How does a small protein grip a surface that is part exposed backbone and part grease? This site on the Halobacterial output domain-containing protein, from Archaea, posed that problem. A strand offered backbone hydrogen bonds, which demand precise geometry, while the neighbouring helices presented hydrophobic side chains among charged ones. Every structure here was computed rather than measured, as was every verdict on whether a mutation helped binding, hurt it or left it alone.

Target sequence: MSQHQDNELEKTPGYTTETELVRRYDRPVKVSDAVTSTVTEAIDQWSELSTSPPLWEFVDADKLDGLFKTKANDDSTFRPSVEFNFQGCRVVVLYGPSIRVIIDRYP

Starting binder: PPESEITIRFEYDDGSEVEVTANIETGRIRIRYRARRRGDRERRGEFIREALDFLEAVLANLAQ

Predicted starting complex, target first:
Amino acid sequence: MSQHQDNELEKTPGYTTETELVRRYDRPVKVSDAVTSTVTEAIDQWSELSTSPPLWEFVDADKLDGLFKTKANDDSTFRPSVEFNFQGCRVVVLYGPSIRVIIDRYP
Amino acid sequence: PPESEITIRFEYDDGSEVEVTANIETGRIRIRYRARRRGDRERRGEFIREALDFLEAVLANLAQ
């Protein structure tokens, strides 16, 4: 805790507060898998969230993965992100050297 | 974003942005550009087409 050079924040689950859950995923994990895992943790942690409606009922996970694969491959000038609402929470997906998923309970 | 919106945003080195938003309740799509300087038009066009394809798939699922 006293060290500021802890690489675990970049390669392990991020942090959780009362209102925010942040996770980081090292590639080659799929963006859709990162989002699913993070949303599942949020559902487990916050009682107002549930599995219904399902996260992927309205969004094609393969198309989401393709969007990031095509746009961010090796192009350092290009930083894609996706933002949407899931059951009142803001979900933000940041693509880069690692994938960061942020779920904000009170956006 | 509003409960009924999905936003895809791409940010470039020069601070330019392309933002595509769909309202899944109304089926309306809006596209916003924020350009510091005109970037590569073809690359923006390709992103917009792919984002629209993604959002059209979302809207098609809702129509079922």

The starting binder paired its first strand with the target's strand and laid its helix against the target's Phe58, Val59, Lys63 and Leu64. Each step mutated the working design, meaning the best so far, and was compared with it.

Step 1, Thr7Val + Ile8Val + Ala57Ser, was predicted to bind far better. On the binder's strand, Val7 kept the backbone hydrogen bond to the target's Glu83 and added packing against it, while the smaller Val8 still reached the target's Leu67 and Val82. In the helix, Ser57 rested on the target's Lys63 as alanine had. Salt bridges also appeared from the binder's Arg9 and Glu11 to the target's Glu83 and Arg79, respectively, and the backbone of binder Glu5 bonded to the target's Arg90. The strand may have seated better, though no single mutation could be credited. All three entered the working design.

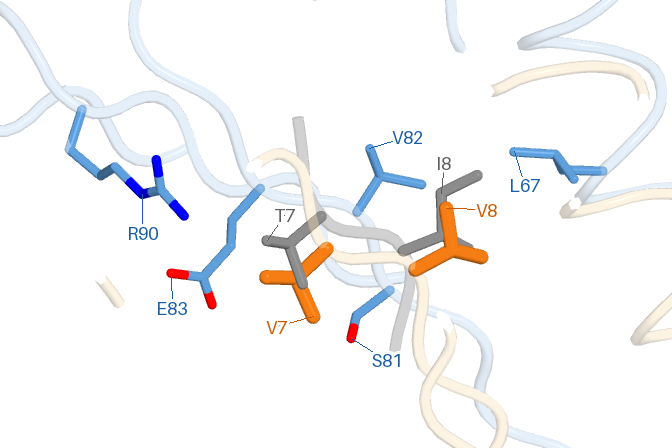
Thr7Val + Ile8Val beside the target's Leu67, Val82 and Glu83, with old side chains gray, new ones orange and target residues blue. In every panel, a dashed line is a polar contact in that particular model; the discussion ignores those that don't recur across predictions.

Step 2, Pro2Gln + Arg9Trp + Asn61Tyr, came out far behind in the prediction. The binder could not be placed reliably, so its new contacts were unknown. Its loop residue Pro2 and helix residue Asn61 had only grazed the target, whereas Arg9 had formed a salt bridge that tryptophan cannot make, a plausible cause of the loss.

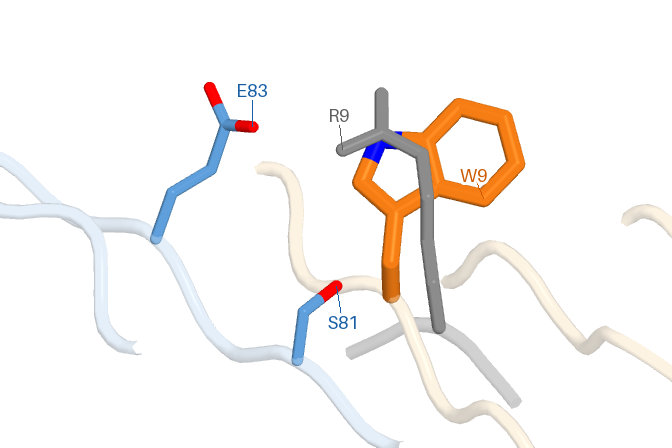
Arg9Trp, overlaid on the earlier pose, near the target's Ser81 and Glu83.

With Phe10Met + Asp13Glu + Phe54Ser in step 3, predicted affinity fell sharply. Met10 preserved the strand's packing on the target's Phe78 and Pro80, and Glu13 kept the loop's backbone bond to the target's Thr77. The larger change lay in the helix, where Phe54 had covered the target's Val59, Lys63, Leu64 and Leu67. The binder shifted, and Ser54 met the target's Phe78 instead. A small polar side chain probably could not anchor the helix on that hydrophobic patch.

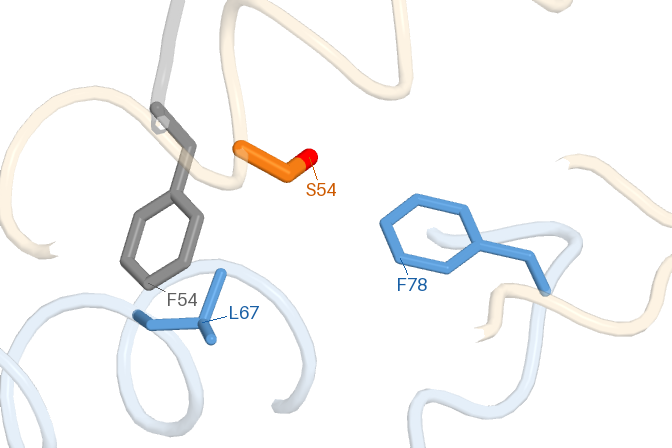
Phe54Ser near the target's Leu67 and Phe78, with the old binder overlaid on the new pose.

Step 4, Arg9Ala + Asp53Gln + Phe54Tyr, was expected to give a much weaker binder. No trustworthy complex emerged. The mutations removed the charges with which binder Arg9 and Asp53 had paired with the target's Glu83 and Lys63, and added a hydroxyl to a ring in greasy surroundings. Any of these could have mattered.

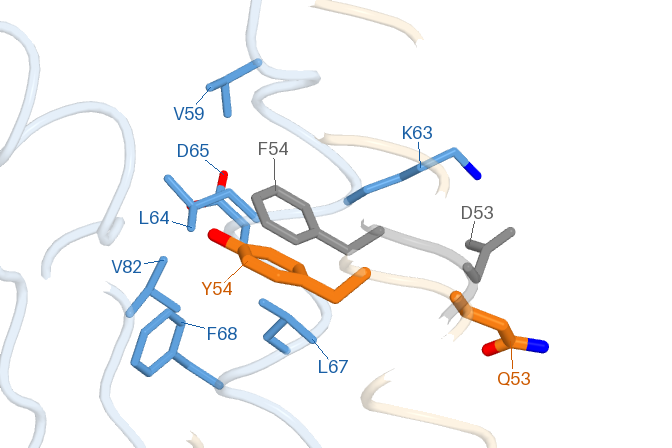
Asp53Gln + Phe54Tyr, overlaid on the earlier pose, near the target's Val59, Lys63, Leu64 and Leu67.

In step 5, Arg43Glu + Phe47Lys + Leu62Ala was predicted to weaken binding greatly. Along the binder's helix, Arg43 had brushed the target's Asp74 and Asp75, Phe47 had lain against its Thr70 and Phe78, and Leu62 against its Phe58. None of the replacements held a steady contact. Glutamate may have been repelled by the aspartates, and alanine was probably too short to reach the ring.

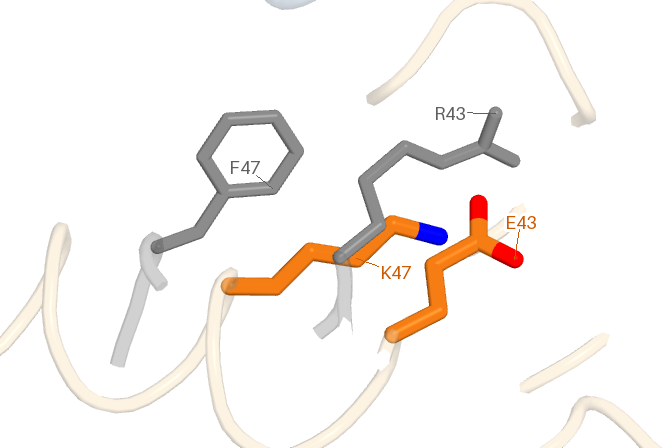
Arg43Glu + Phe47Lys, with the old binder overlaid on the new pose and no target residue near enough to draw.

Step 6, Pro1Asp + Gly45Arg + Phe47Lys, was predicted to bind far worse. Its position on the target was uncertain. The binder's terminal Pro1 had touched the target's Glu83 and Arg90, while Gly45 in the helix had no regular partner. Lysine at binder position 47 was again a suspect, but it was never tested alone.

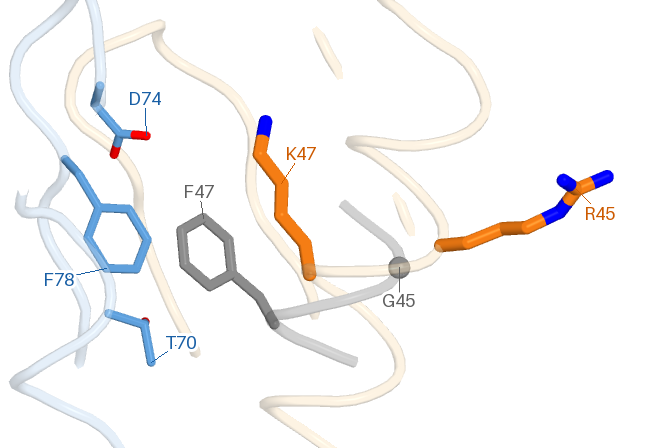
Gly45Arg + Phe47Lys, overlaid on the earlier pose, near the target's Thr70, Asp74 and Phe78.

Arg43Gly + Ala51Pro + Phe54His, step 7, sent predicted affinity steeply down. No dependable pose was found. Glycine and proline both tend to destabilize helices, so the binder's own fold may have suffered, and histidine offered the hydrophobic patch a more polar ring than phenylalanine had.

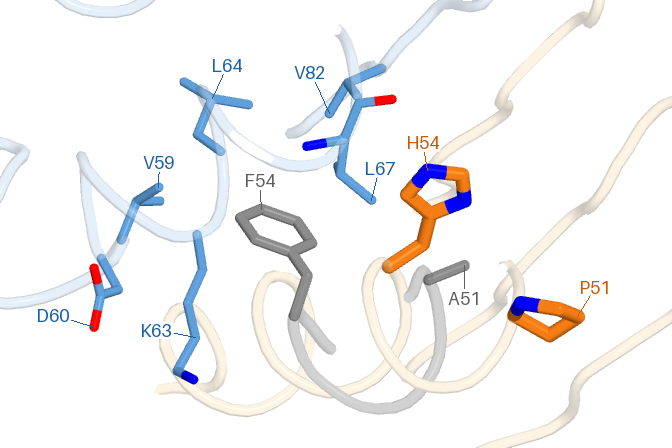
Ala51Pro + Phe54His, overlaid on the earlier pose, near the target's Val59, Lys63, Leu64 and Leu67.

Step 8, Glu5Ile + Arg9Tyr + Phe54Tyr, finished far behind in the prediction. The complex was again unresolved. Binder Glu5 had bonded through its backbone, so the effect of its side chain was unclear. As in step 4, losing Arg9 coincided with gaining Tyr54, and their effects could not be separated.

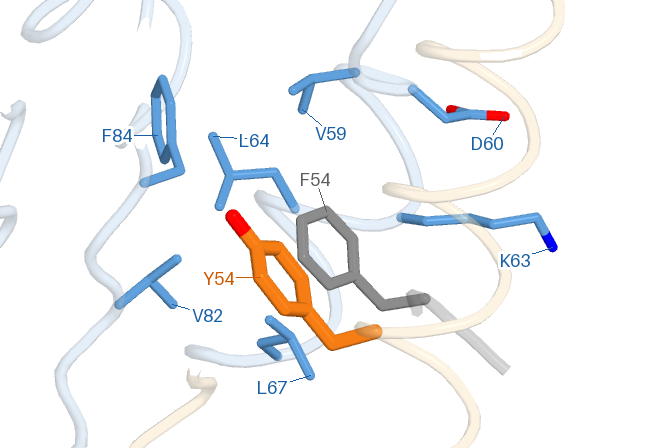
Phe54Tyr, overlaid on the earlier pose, among the target's Val59, Leu64, Leu67 and Phe84.

Step 9, Glu5Lys + Glu46Asn + Ala51Gln, was expected to produce a far weaker binder. There was no reliable pose to interpret. In the helix, Glu46 and Ala51 had only skimmed the target's Thr70 and Leu67. Glutamine may have crowded that leucine, or the strand's new lysine may have been repelled by the target's Arg90.

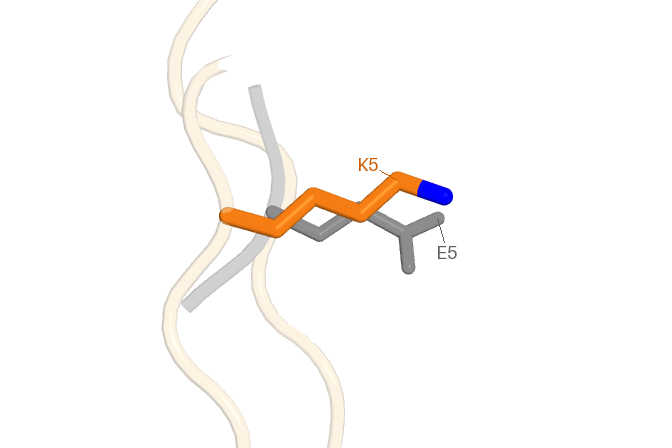
Glu5Lys, with no target residue close enough to be drawn.

In step 10, Val8Ile + Ala51Val + Leu62Ile was predicted to bind much worse. Binder Ile8 kept the target's Val82 but lost its Leu67, which Val51 now pressed against, and Ile62 still met the target's Phe58. The binder's Glu11 lost its salt bridge. These modest changes did not explain so large a drop, though added bulk between strand and helix may have contributed.

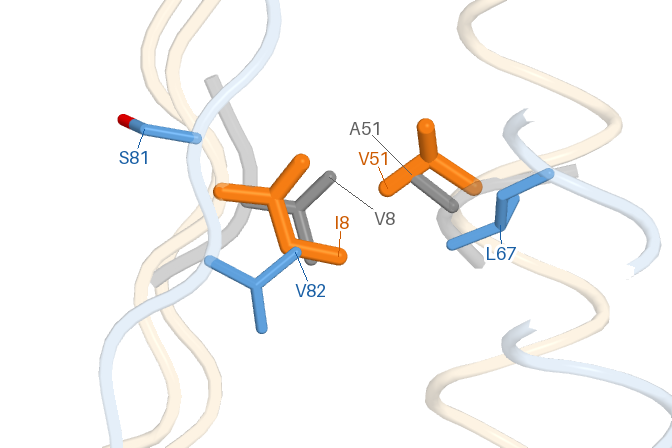
Val8Ile + Ala51Val beside the target's Leu67, Ser81 and Val82.

Step 11, Glu11Tyr + Phe47Gly, left predicted affinity about the same. Tyr11 retained the strand's backbone bond to the target's Arg79 without the salt bridge, and Gly47 gave up the packing on the target's Thr70 and Phe78. Neither contact therefore seemed essential, and losing the Phe47 ring was unlikely by itself to explain steps 5 and 6. The pair was not kept.

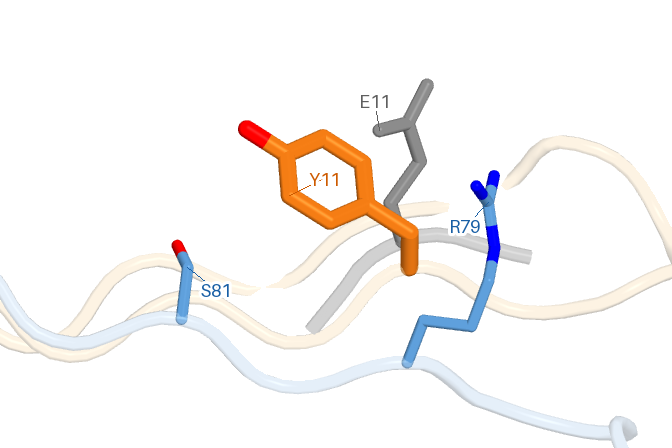
Glu11Tyr beside the target's Arg79 and Ser81.

Val58Asp + Leu62Tyr, in step 12, was predicted to weaken binding severely. The binder's Val58 had sat lightly against the target's Phe58 and Val59, with Leu62 on the same phenylalanine. Both replacements met the target's Lys63 instead, the pose moved, and the binder's strand lost packing on the target's Phe84 and Leu67. A charge and a bulky polar ring probably suited this hydrophobic spot poorly.

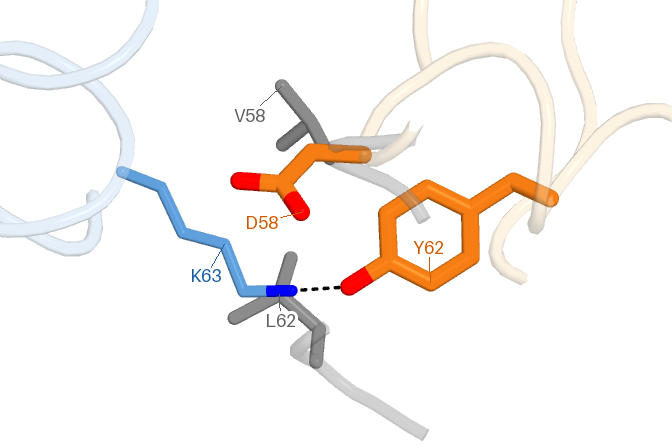
Val58Asp + Leu62Tyr near the target's Lys63, with the old binder overlaid on the new pose.

Step 13, Arg9Tyr + Asn61Ser, brought a large fall in predicted affinity. The binder found no convincing placement. Its Asn61 had scarcely touched the target, so suspicion fell on the loss of Arg9 and its bridge to the target's Glu83.

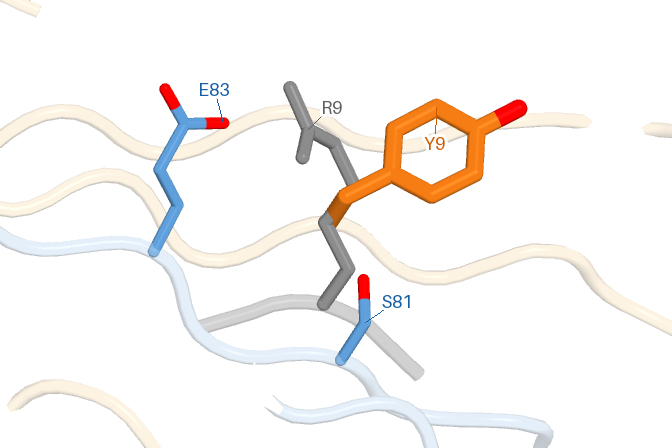
Arg9Tyr beside the target's Ser81 and Glu83.

Step 14, Glu3Pro + Asn61Arg, was predicted to bind worse. Arg61 reached from the helix to form a salt bridge with the target's Asp60 and a hydrogen bond to the backbone of its Trp56. In the opening loop, however, Pro3 retained little of glutamate's packing on the target's Asn85, and binder Pro1 and Glu5 both let go of the target's Arg90. Those losses may have outweighed the new contacts.

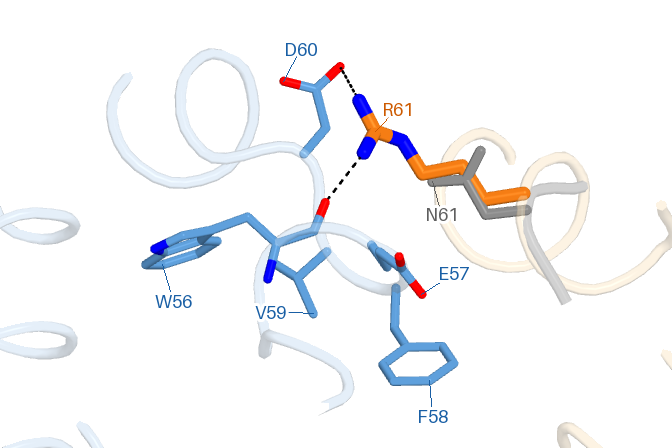
Asn61Arg near the target's Trp56, Phe58 and Asp60.

Step 15, Tyr12Asn + Asn61Arg, came out ahead in the prediction. Arg61 made the same bonds to the target's Trp56 and Asp60 and also lay against its Phe58. On the strand, Asn12 touched the target's Thr77 as well as the Phe78 that tyrosine had contacted. Binder Glu50 gained a salt bridge to the target's Lys71, while Glu11 lost its own. Arginine's reach and charge plausibly helped, but the contrast with step 14 showed that the accompanying mutation mattered. Both mutations joined the working design.

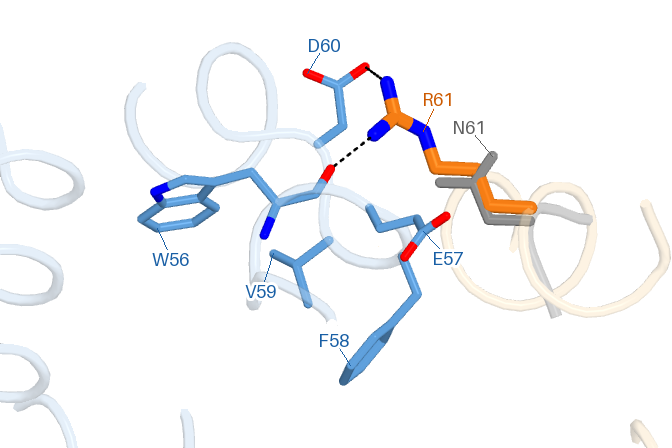
Asn61Arg alongside the target's Trp56, Glu57, Phe58, Val59 and Asp60.

In step 16, Pro1Ser + Glu5Asp made little difference to predicted binding. Ser1 dropped the contact with the target's Glu83, suggesting that it was dispensable, and Asp5 preserved both the negative charge and the backbone bond to the target's Arg90. The working design stayed as it was.

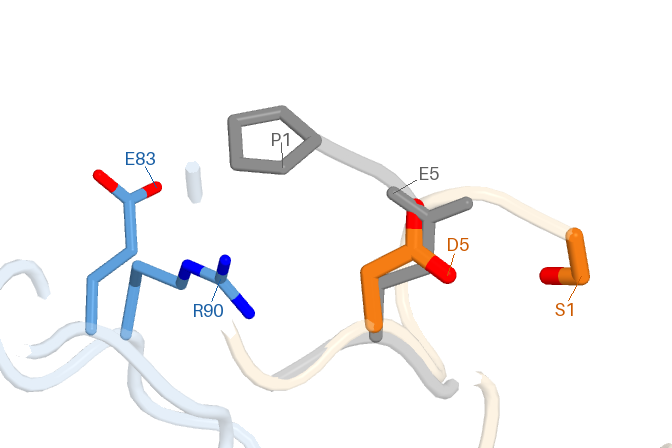
Pro1Ser + Glu5Asp near the target's Glu83 and Arg90.

Step 17, Val7Ala + Asp40Ser, was expected to give a weaker binder. Ala7 kept the backbone bond to the target's Glu83 but no longer packed against it, while binder loop position 40 had no steady contact before or after. Losing valine, which also favors strands more than alanine does, was the likelier cause.

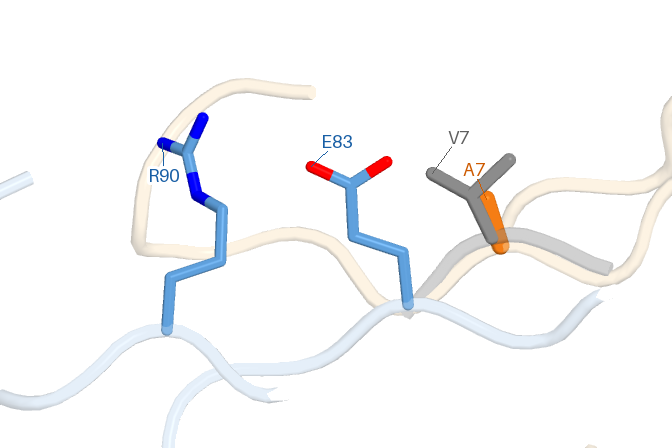
Val7Ala beside the target's Glu83 and Arg90.

Step 18, Pro1Ser + Ile6Val, came out about level in the prediction. Ser1 again lost its contact, and the shorter Val6 still reached from the strand to the target's Phe84. The binder's Val58 took over from its Arg61 in packing against the target's Phe58. Neither mutation was adopted.

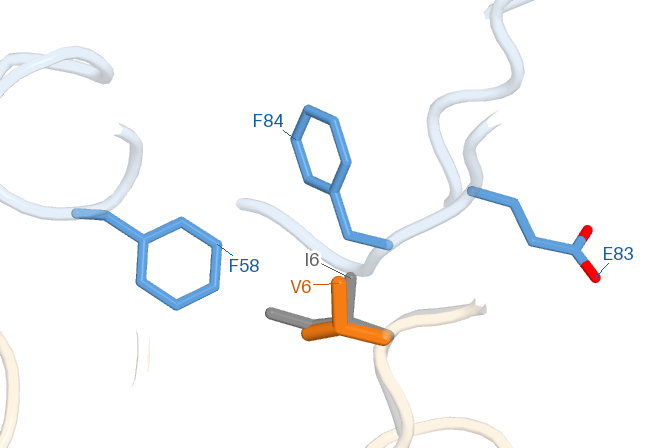
Ile6Val near the target's Phe58, Glu83 and Phe84.

The best design overall came from step 15. It carried Thr7Val + Ile8Val + Tyr12Asn + Ala57Ser + Asn61Arg, had a confidently modelled interface and was predicted to bind far better than the start.

Final binder: PPESEIVVRFENDDGSEVEVTANIETGRIRIRYRARRRGDRERRGEFIREALDFLESVLARLAQ

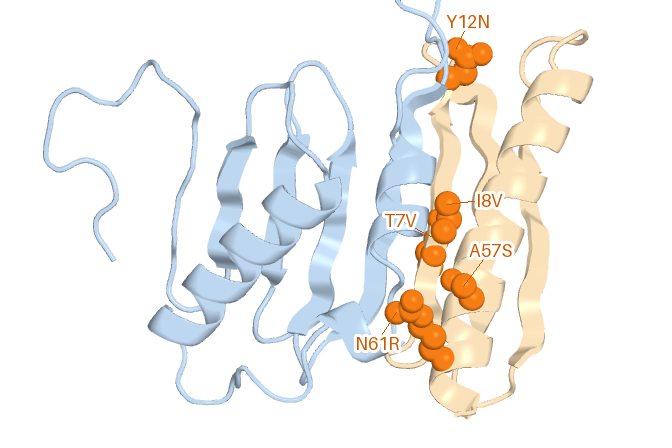
The whole final complex, with the target pale blue, the binder pale orange and side chains that differ from the start as orange spheres.

For this target, the predictions favored a binder strand paired through the backbone at positions 7, 9 and 11. They favored valine at 7 and 8, a branched hydrophobic residue at 6, and arginine at 9 facing the target's Glu83. On the binder's helix they favored phenylalanine at 54 over the hydrophobic patch, a small alanine at 51, aspartate at 53 by the target's Lys63, and valine at 58 and leucine at 62 by the target's Val59 and Phe58. Arginine at 61, reaching the target's Asp60, was favored when paired with asparagine at 12.

Binder positions 1, 5, 11 and 47 tolerated some substitutions. The predictions disfavored every variant that replaced the binder's Arg9, Ala51, Phe54 or Leu62, or that put lysine at 47, aspartate at 58 or proline at 3. Because mutations always came in groups, each of these preferences remained an inference.